The target was a cyclase from Chloroflexota, possibly one domain of a longer protein.

Target sequence: MIHLHIEHGVGNYDAWKAAFDSDPAGRQKSGVRRYRILRPVDNPSTVIIDLEFDRLDQAEALLAAMQQVWKGIGGMFVNPPQWQIAEIMETREY

The binder was a nanobody of 124 residues, numbered straight along the chain rather than by an antibody scheme.

Starting binder sequence: QVQLQESGGGLVQAGGSLRLSCAASGRTDSINFVGWFRQAPGKEREFVATVFLRTDKTVYADFVKGRFTLSRDNAKNMVYLQMNSLKPEDTAVYYCGALARFEDDDIIIVYLYWGQGTQVTVSS

Here is the predicted structure of the unmutated complex.
Amino acid sequence: MIHLHIEHGVGNYDAWKAAFDSDPAGRQKSGVRRYRILRPVDNPSTVIIDLEFDRLDQAEALLAAMQQVWKGIGGMFVNPPQWQIAEIMETREY
Amino acid sequence: QVQLQESGGGLVQAGGSLRLSCAASGRTDSINFVGWFRQAPGKEREFVATVFLRTDKTVYADFVKGRFTLSRDNAKNMVYLQMNSLKPEDTAVYYCGALARFEDDDIIIVYLYWGQGTQVTVSS
Repeated sequence: MIHLHIEHGVGNYDAWKAAFDSDPAGRQKSGVRRYRILRPVDNPSTVIIDLEFDRLDQAEALLAAMQQVWKGIGGMFVNPPQWQIAEIMETREY
Repeated sequence: QVQLQESGGGLVQAGGSLRLSCAASGRTDSINFVGWFRQAPGKEREFVATVFLRTDKTVYADFVKGRFTLSRDNAKNMVYLQMNSLKPEDTAVYYCGALARFEDDDIIIVYLYWGQGTQVTVSS
């Protein structure tokens, strides 16, 4: 199970959310199992996007498409996106 | 391929109005969003207003504050920006930008297209 973590600042959350919901990178067809949109409690201008995939190649393909989208709409970001791909080693629910 | 052609720029006094037009042609069925961006000399290009064609939602940058209205004519593949209550700080080159998404053999390819730009100058 693969996790893609993305974070960036937004000046206008509603504008960014409209872009995200339009799915320009093709998230819906890229094998995303689930995603979460988070806001740090101590930095409400930051958006965190966490996505899960079965395979690394799926996460890499979506990230490449997202990077093309970011070249076009980078003016919506207060700071450039940062990202990390990780393997999920353990999940536990209590 | 998508081609974009802006028009409607010009010189206007503060408080005045202009209407920008963007004509889209080519593979217009592949456009996911289209909108307006602006760039003043020595500054970065900034988002002004965008419509997302699959959801029909329009979003505006905060500095617009209700002064600009984006509209479109789907039959003519036209997008308009009505700019009212113009201020000297609105002086910039205004670009129409469109993001297109293409699917080719399970590969998703995304391209961003720009028009040539149209100058808007607001004198005080």

Every structure and every effect on binding described here was computed, not measured in a laboratory.

The site on the target combined two helical stretches with the loop that follows the first. One side offered small and nonpolar residues: A15, A18 and A19 on the first helix, and V69, I73, M76 and F77 on the second. The other side was the loop D23 to G26, with exposed backbone, leading to the positively charged K29. In the starting model, the binder's F33 lay against the target's I73, F47 against M76, and F52 against A19 and S22. In CDR3, L99 touched P24 and V69, R101 hydrogen-bonded to the backbone of D23 and P24, and E103 formed a salt bridge with K29. Each trial below was compared with the baseline, the best design up to that point.

## Trial 1: T55V, I107Y, V110P

Three substitutions were made together in the starting design. T55 in CDR2 and I107 in CDR3 had no steady contact with the target, while V110 in CDR3 lay against the target's Q68.

The new design ranked far higher, a large predicted gain, and became the baseline. V55 now met the target's D21 and S22, Y107 reached A61, and P110 touched A65 and V69. F52 also gained contact with I73 and M76, although R101 lost its hydrogen bond to P24. The added nonpolar contact probably helped, but the trial could not show which substitution mattered most.

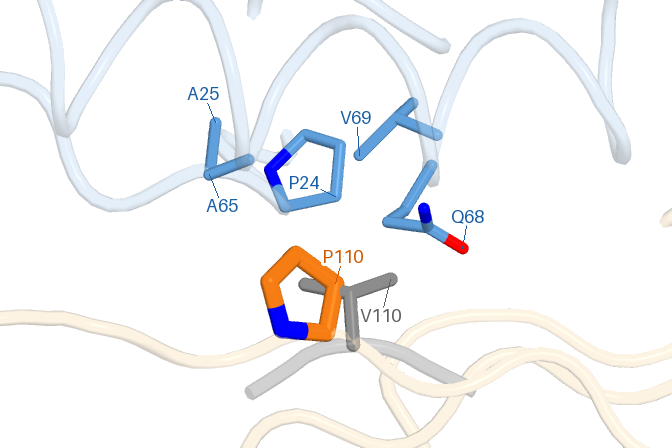
Close-up of V110P near the target's A65, Q68 and V69, with the old side chain gray, the new one orange and the target's residues blue. Dashes in these pictures mark polar contacts in a single prediction; the text follows the consensus of the predictions, so the two can differ.

## Trial 2: R54T, V55L, I108M

In the baseline, the binder's R54 hydrogen-bonded to the backbone of the target's S22, V55 lay against D21 and S22, and I108 in CDR3 touched A25, G26 and K29. All three were replaced at once.

This version ranked lower, so the baseline stayed. T54 only grazed S22 and lost the hydrogen bond, probably because threonine is much shorter than arginine. L55 kept both of its neighbors, and M108 kept G26 and K29 but not A25. The predicted loss belonged to the set, not to any one member.

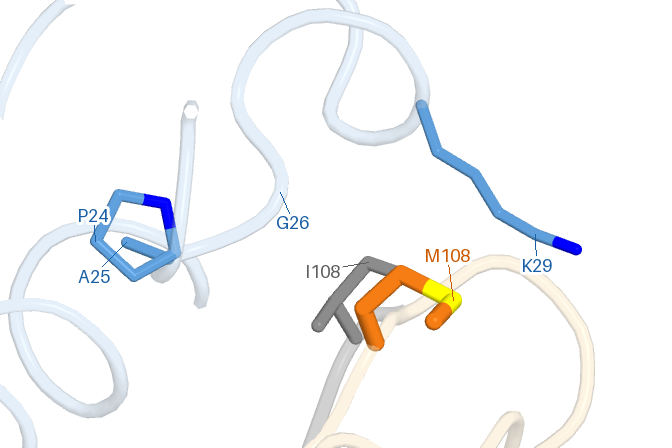
Close-up of I108M near the target's A25, G26 and K29.

## Trial 3: R101Q

R101 sat in CDR3 beside the target's loop, where its side chain hydrogen-bonded to the backbone of D23 and it touched P24. Here it became glutamine, which is shorter and uncharged but still polar.

The substitution brought a predicted gain and was carried forward into the baseline. Q101 hydrogen-bonded to the backbone of both D23 and P24 while keeping its contact with P24. That extra bond is a likely reason for the improvement, since the loop's backbone can be met by a polar side chain without any charge.

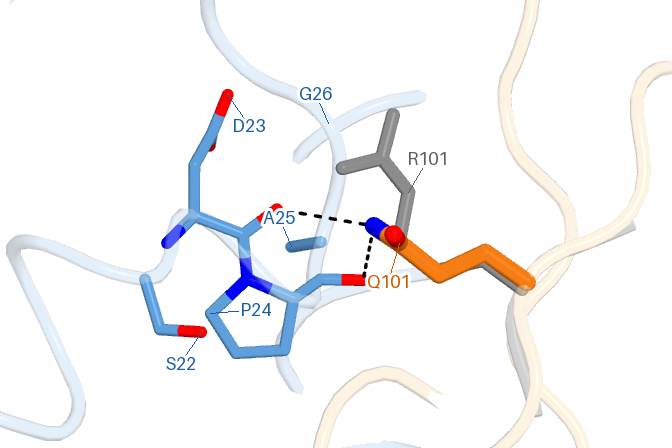
Close-up of R101Q beside the target's D23 and P24.

## Trial 4: R54Y

R54, in CDR2, lay against the target's S22. Tyrosine put an aromatic ring in place of the long, positively charged side chain.

The two designs ranked about level, and the baseline was kept. Y54 barely met S22, so a contact was weakened without a clear predicted cost. The likely inference is that this edge contact contributed little by itself.

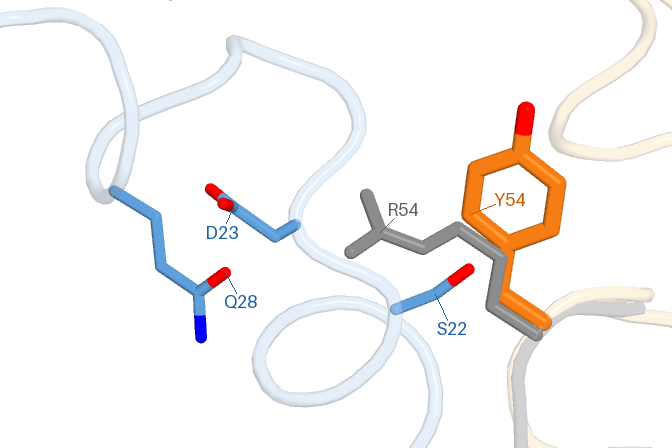
Close-up of R54Y near the target's S22 and D23.

## Trial 5: E103D

E103, in CDR3, formed a salt bridge with the target's K29 and lay against it. Aspartate carries the same negative charge on a side chain one carbon shorter.

Little or no change was predicted, and the baseline stayed as it was. D103 retained both the salt bridge and the contact with K29. Keeping the charge probably mattered more here than the small difference in length.

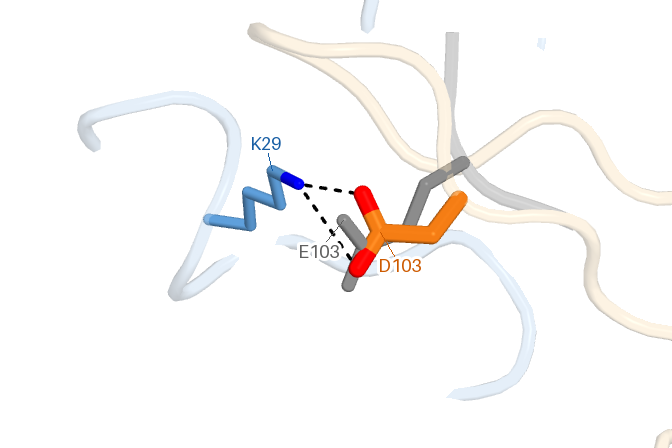
Close-up of E103D facing the target's K29.

## Trial 6: V59A

V59, at the end of CDR2, touched the target's A15. Alanine trimmed this nonpolar side chain to a single carbon.

The modelled interaction was neither clearly stronger nor clearly weaker, and the substitution was not carried forward. A59 still touched A15. Both side chains are nonpolar, and the smaller one was apparently enough for this contact.

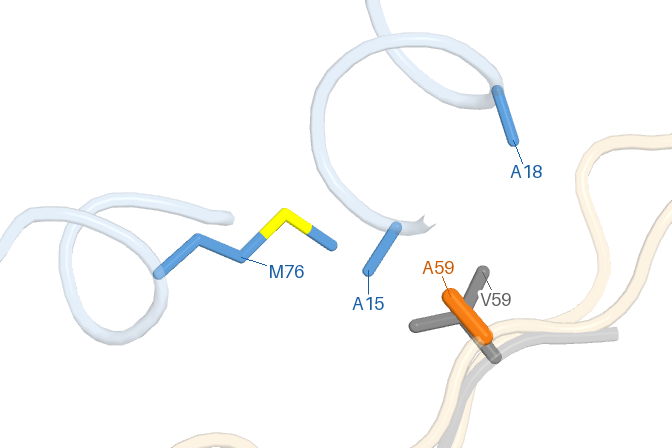
Close-up of V59A near the target's A15, A18 and M76.

## Trial 7: Q101L

This trial returned to position 101, where the baseline's glutamine hydrogen-bonded to the backbone of the target's D23 and P24. Leucine is similar in size but nonpolar.

The design ranked far lower and was set aside. L101 still touched P24, but both hydrogen bonds were gone. Leucine's side chain cannot form them, which probably left the loop's polar backbone poorly matched. Y107 also lost a hydrogen bond to the target's D57, so the disturbance was not confined to one residue.

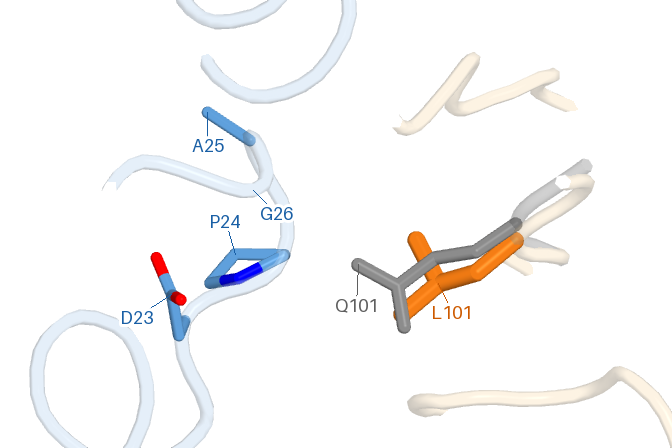
Close-up of Q101L beside the target's D23 and P24.

## Trial 8: F52M

F52, in CDR2, reached across the helical face to touch the target's A18, A19, S22 and M76. Methionine is also nonpolar, but it is flexible and has no aromatic ring.

A large predicted loss followed, and the baseline was unchanged. M52 kept A18 and A19 but lost S22 and M76. Nearby, V55 lost D21 and S22, and N32 lost P24. The likely reason is that methionine did not replace the broad, rigid surface of the phenylalanine ring.

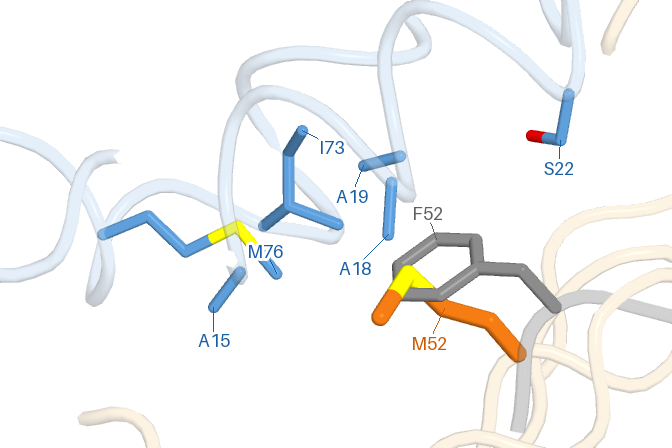
Close-up of F52M over the target's A18, A19, S22 and M76.

## Trial 9: F102Y, D105P, L112T

Three CDR3 residues changed together. F102 had no steady contact with the target, D105 only brushed K29, and L112 lay against K71 and G72.

The combination ranked higher and became the new baseline. T112 touched G72 and I73, and its side chain hydrogen-bonded to the backbone of I73. P105 made a hydrogen bond to K29 through its own backbone, while Y102 still had no steady contact. Threonine's hydroxyl group, which leucine lacks, offers a plausible reason for part of the gain, but the three substitutions were not separated.

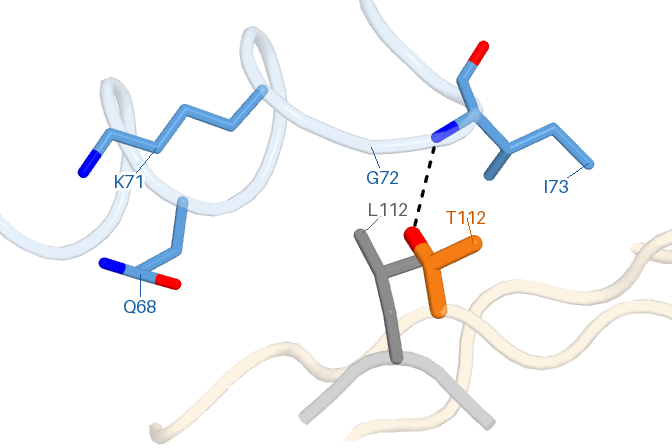
Close-up of L112T near the target's K71, G72 and I73.

## Trial 10: D104Y

D104, in CDR3, hydrogen-bonded to the target's K29 through its backbone. Tyrosine replaced its small acidic side chain with a large aromatic one.

The result was nearly level with the baseline, which was retained. Y104 kept the backbone hydrogen bond, though P105 lost its own. Because D104 met K29 through its backbone, a change of side chain probably had little to disrupt.

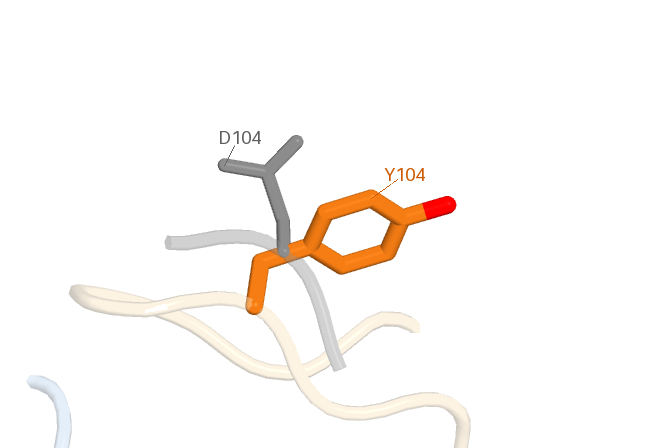
Close-up of D104Y, with no target residue close enough to be drawn.

## Trial 11: Y107W

Y107, in CDR3, just grazed the target's K29 and S30. The substitution exchanged one aromatic side chain for a larger one.

No clear shift in rank was predicted, so the baseline stood. W107 lay against the target's A61, while the binder's W114 lost its contact with M76. One contact gained and another lost may have roughly balanced.

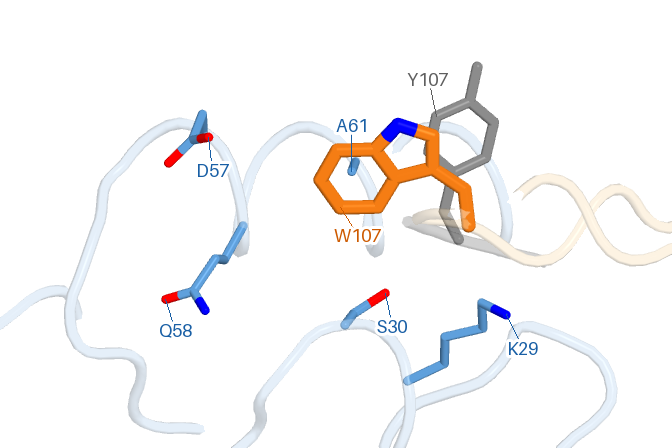
Close-up of Y107W near the target's K29, S30 and A61.

## Trial 12: F52M, G97A, I108N

F52M was tried again, now with two CDR3 substitutions. F52 touched the target's A18, A19 and F77, G97 came only lightly against I73, and I108 lay against A25, G26 and K29.

This design ranked far lower and was not adopted. M52 kept all three of its neighbors, and A97 still grazed I73, but N108 had no steady contact. Asparagine's polarity probably suited this nonpolar contact poorly. The size of the predicted loss cannot be pinned on that substitution alone.

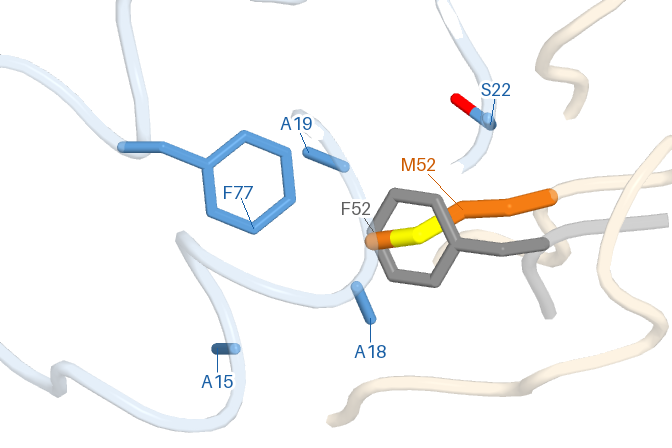
Close-up of F52M near the target's A18, A19 and F77.

## Trial 13: F33N, F52I, V55N

Three nonpolar residues were replaced. F33 in CDR1 touched the target's I73 and F77, F52 touched A18, A19 and F77, and V55 touched D21.

The modelled interaction became far weaker, and the baseline remained in place. N33 only brushed S22 and I73, I52 kept just A18, and N55 had no steady contact. Losing two aromatic rings from a nonpolar surface is a likely cause, although the shares of the three substitutions are unknown.

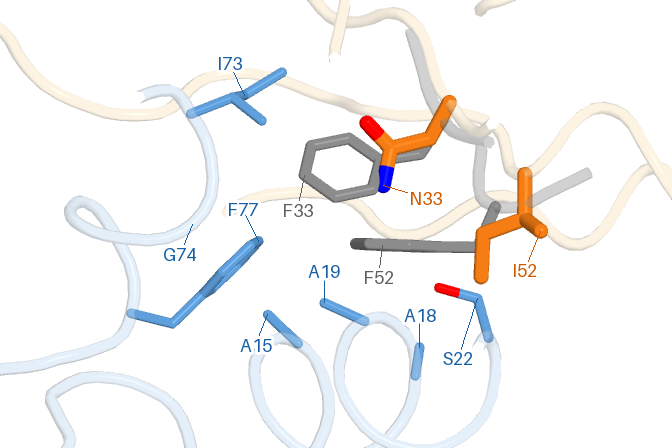
Close-up of F33N and F52I near the target's A18, A19, I73 and F77.

## Trial 14: N32R, D104W, Y107N

N32, in CDR1, hydrogen-bonded to the backbone of the target's S22 and touched P24. D104 reached K29 through a backbone hydrogen bond, and Y107 grazed K29 and S30.

Together, the substitutions ranked lower and were not carried forward. R32 had no steady contact, W104 kept its backbone bond, and N107 barely met K29. Arginine's greater length and charge may have suited position 32 poorly, but the trial did not isolate it.

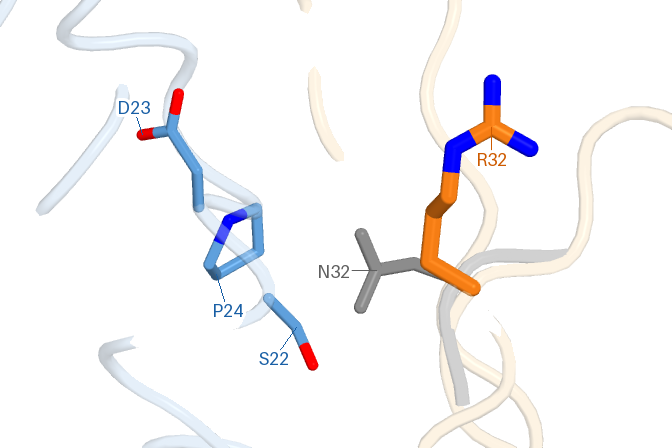
Close-up of N32R near the target's S22 and P24.

## Trial 15: I108V

I108 lay against the target's A25, G26 and K29. Valine is one carbon smaller, but is likewise nonpolar and branched.

The prediction placed this design about even with the baseline, which did not change. V108 kept all three contacts, while P105 lost its backbone hydrogen bond to K29. The close similarity of the two side chains probably explains the small effect.

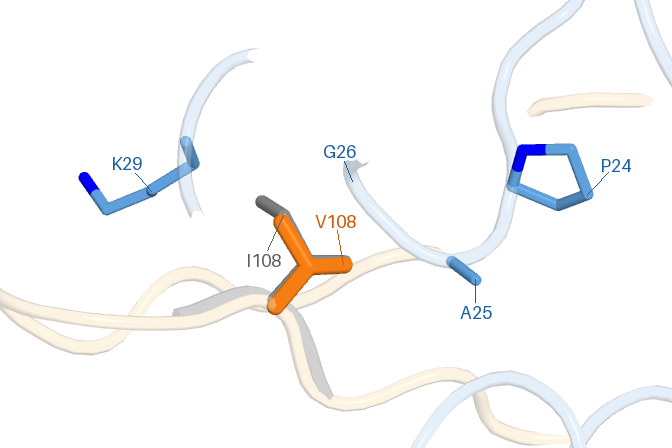
Close-up of I108V near the target's A25, G26 and K29.

## Trial 16: L99V, I108L, P110A

L99 touched the target's P24, V69 and I73, I108 touched A25, G26 and K29, and P110 touched A65, Q68 and V69. All three CDR3 residues were replaced by other nonpolar ones.

A large predicted loss resulted, and the baseline held. V99 kept only I73, while L108 and A110 made only slight contact with their surroundings. Valine and alanine are smaller than the residues they replaced, which may account for some of the lost contact, but the effects cannot be divided.

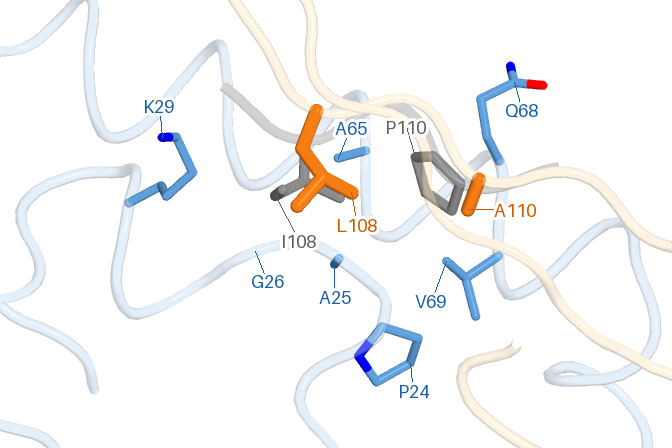
Close-up of I108L and P110A near the target's A25, G26, A65 and V69.

## The best design

The best design overall was the one reached in trial 9. It ranked far higher than the start and carried seven substitutions: T55V, R101Q, F102Y, D105P, I107Y, V110P and L112T.

Final binder sequence: QVQLQESGGGLVQAGGSLRLSCAASGRTDSINFVGWFRQAPGKEREFVATVFLRVDKTVYADFVKGRFTLSRDNAKNMVYLQMNSLKPEDTAVYYCGALAQYEDPDYIIPYTYWGQGTQVTVSS

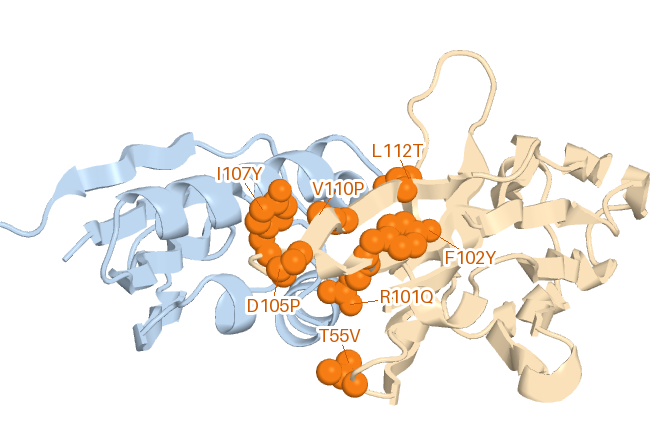
The whole final complex, with the target pale blue, the binder pale orange and the side chains that differ from the start shown as orange spheres.

## What this target wants from a binder

The predictions favor a broad nonpolar surface against the target's two helices. Position 52 gave the clearest lesson: phenylalanine was strongly preferred to methionine when tested alone, and the sets containing methionine or isoleucine there also ranked far lower. F33 probably supports the same surface, though its replacement was tested only alongside others.

At the D23 to P24 loop, position 101 needs an uncharged polar side chain that can hydrogen-bond to the backbone. Glutamine ranked above arginine and far above leucine, each in a single-substitution trial. Beside it, position 103 should keep a negative charge for K29, with glutamate and aspartate about equal.

Position 108 favors a branched nonpolar side chain, either isoleucine or valine. The sets with methionine, asparagine or leucine there did worse, but each included other changes. Proline at 110, threonine at 112, valine at 55 and leucine at 99 are reasonable to keep, with the same caution.

Positions 54, 59, 104 and 107 tolerated the single substitutions tried, so they offer room to vary, though not proof that anything fits. What the predictions advise against is removing the ring at 52 or the hydrogen-bonding side chain at 101.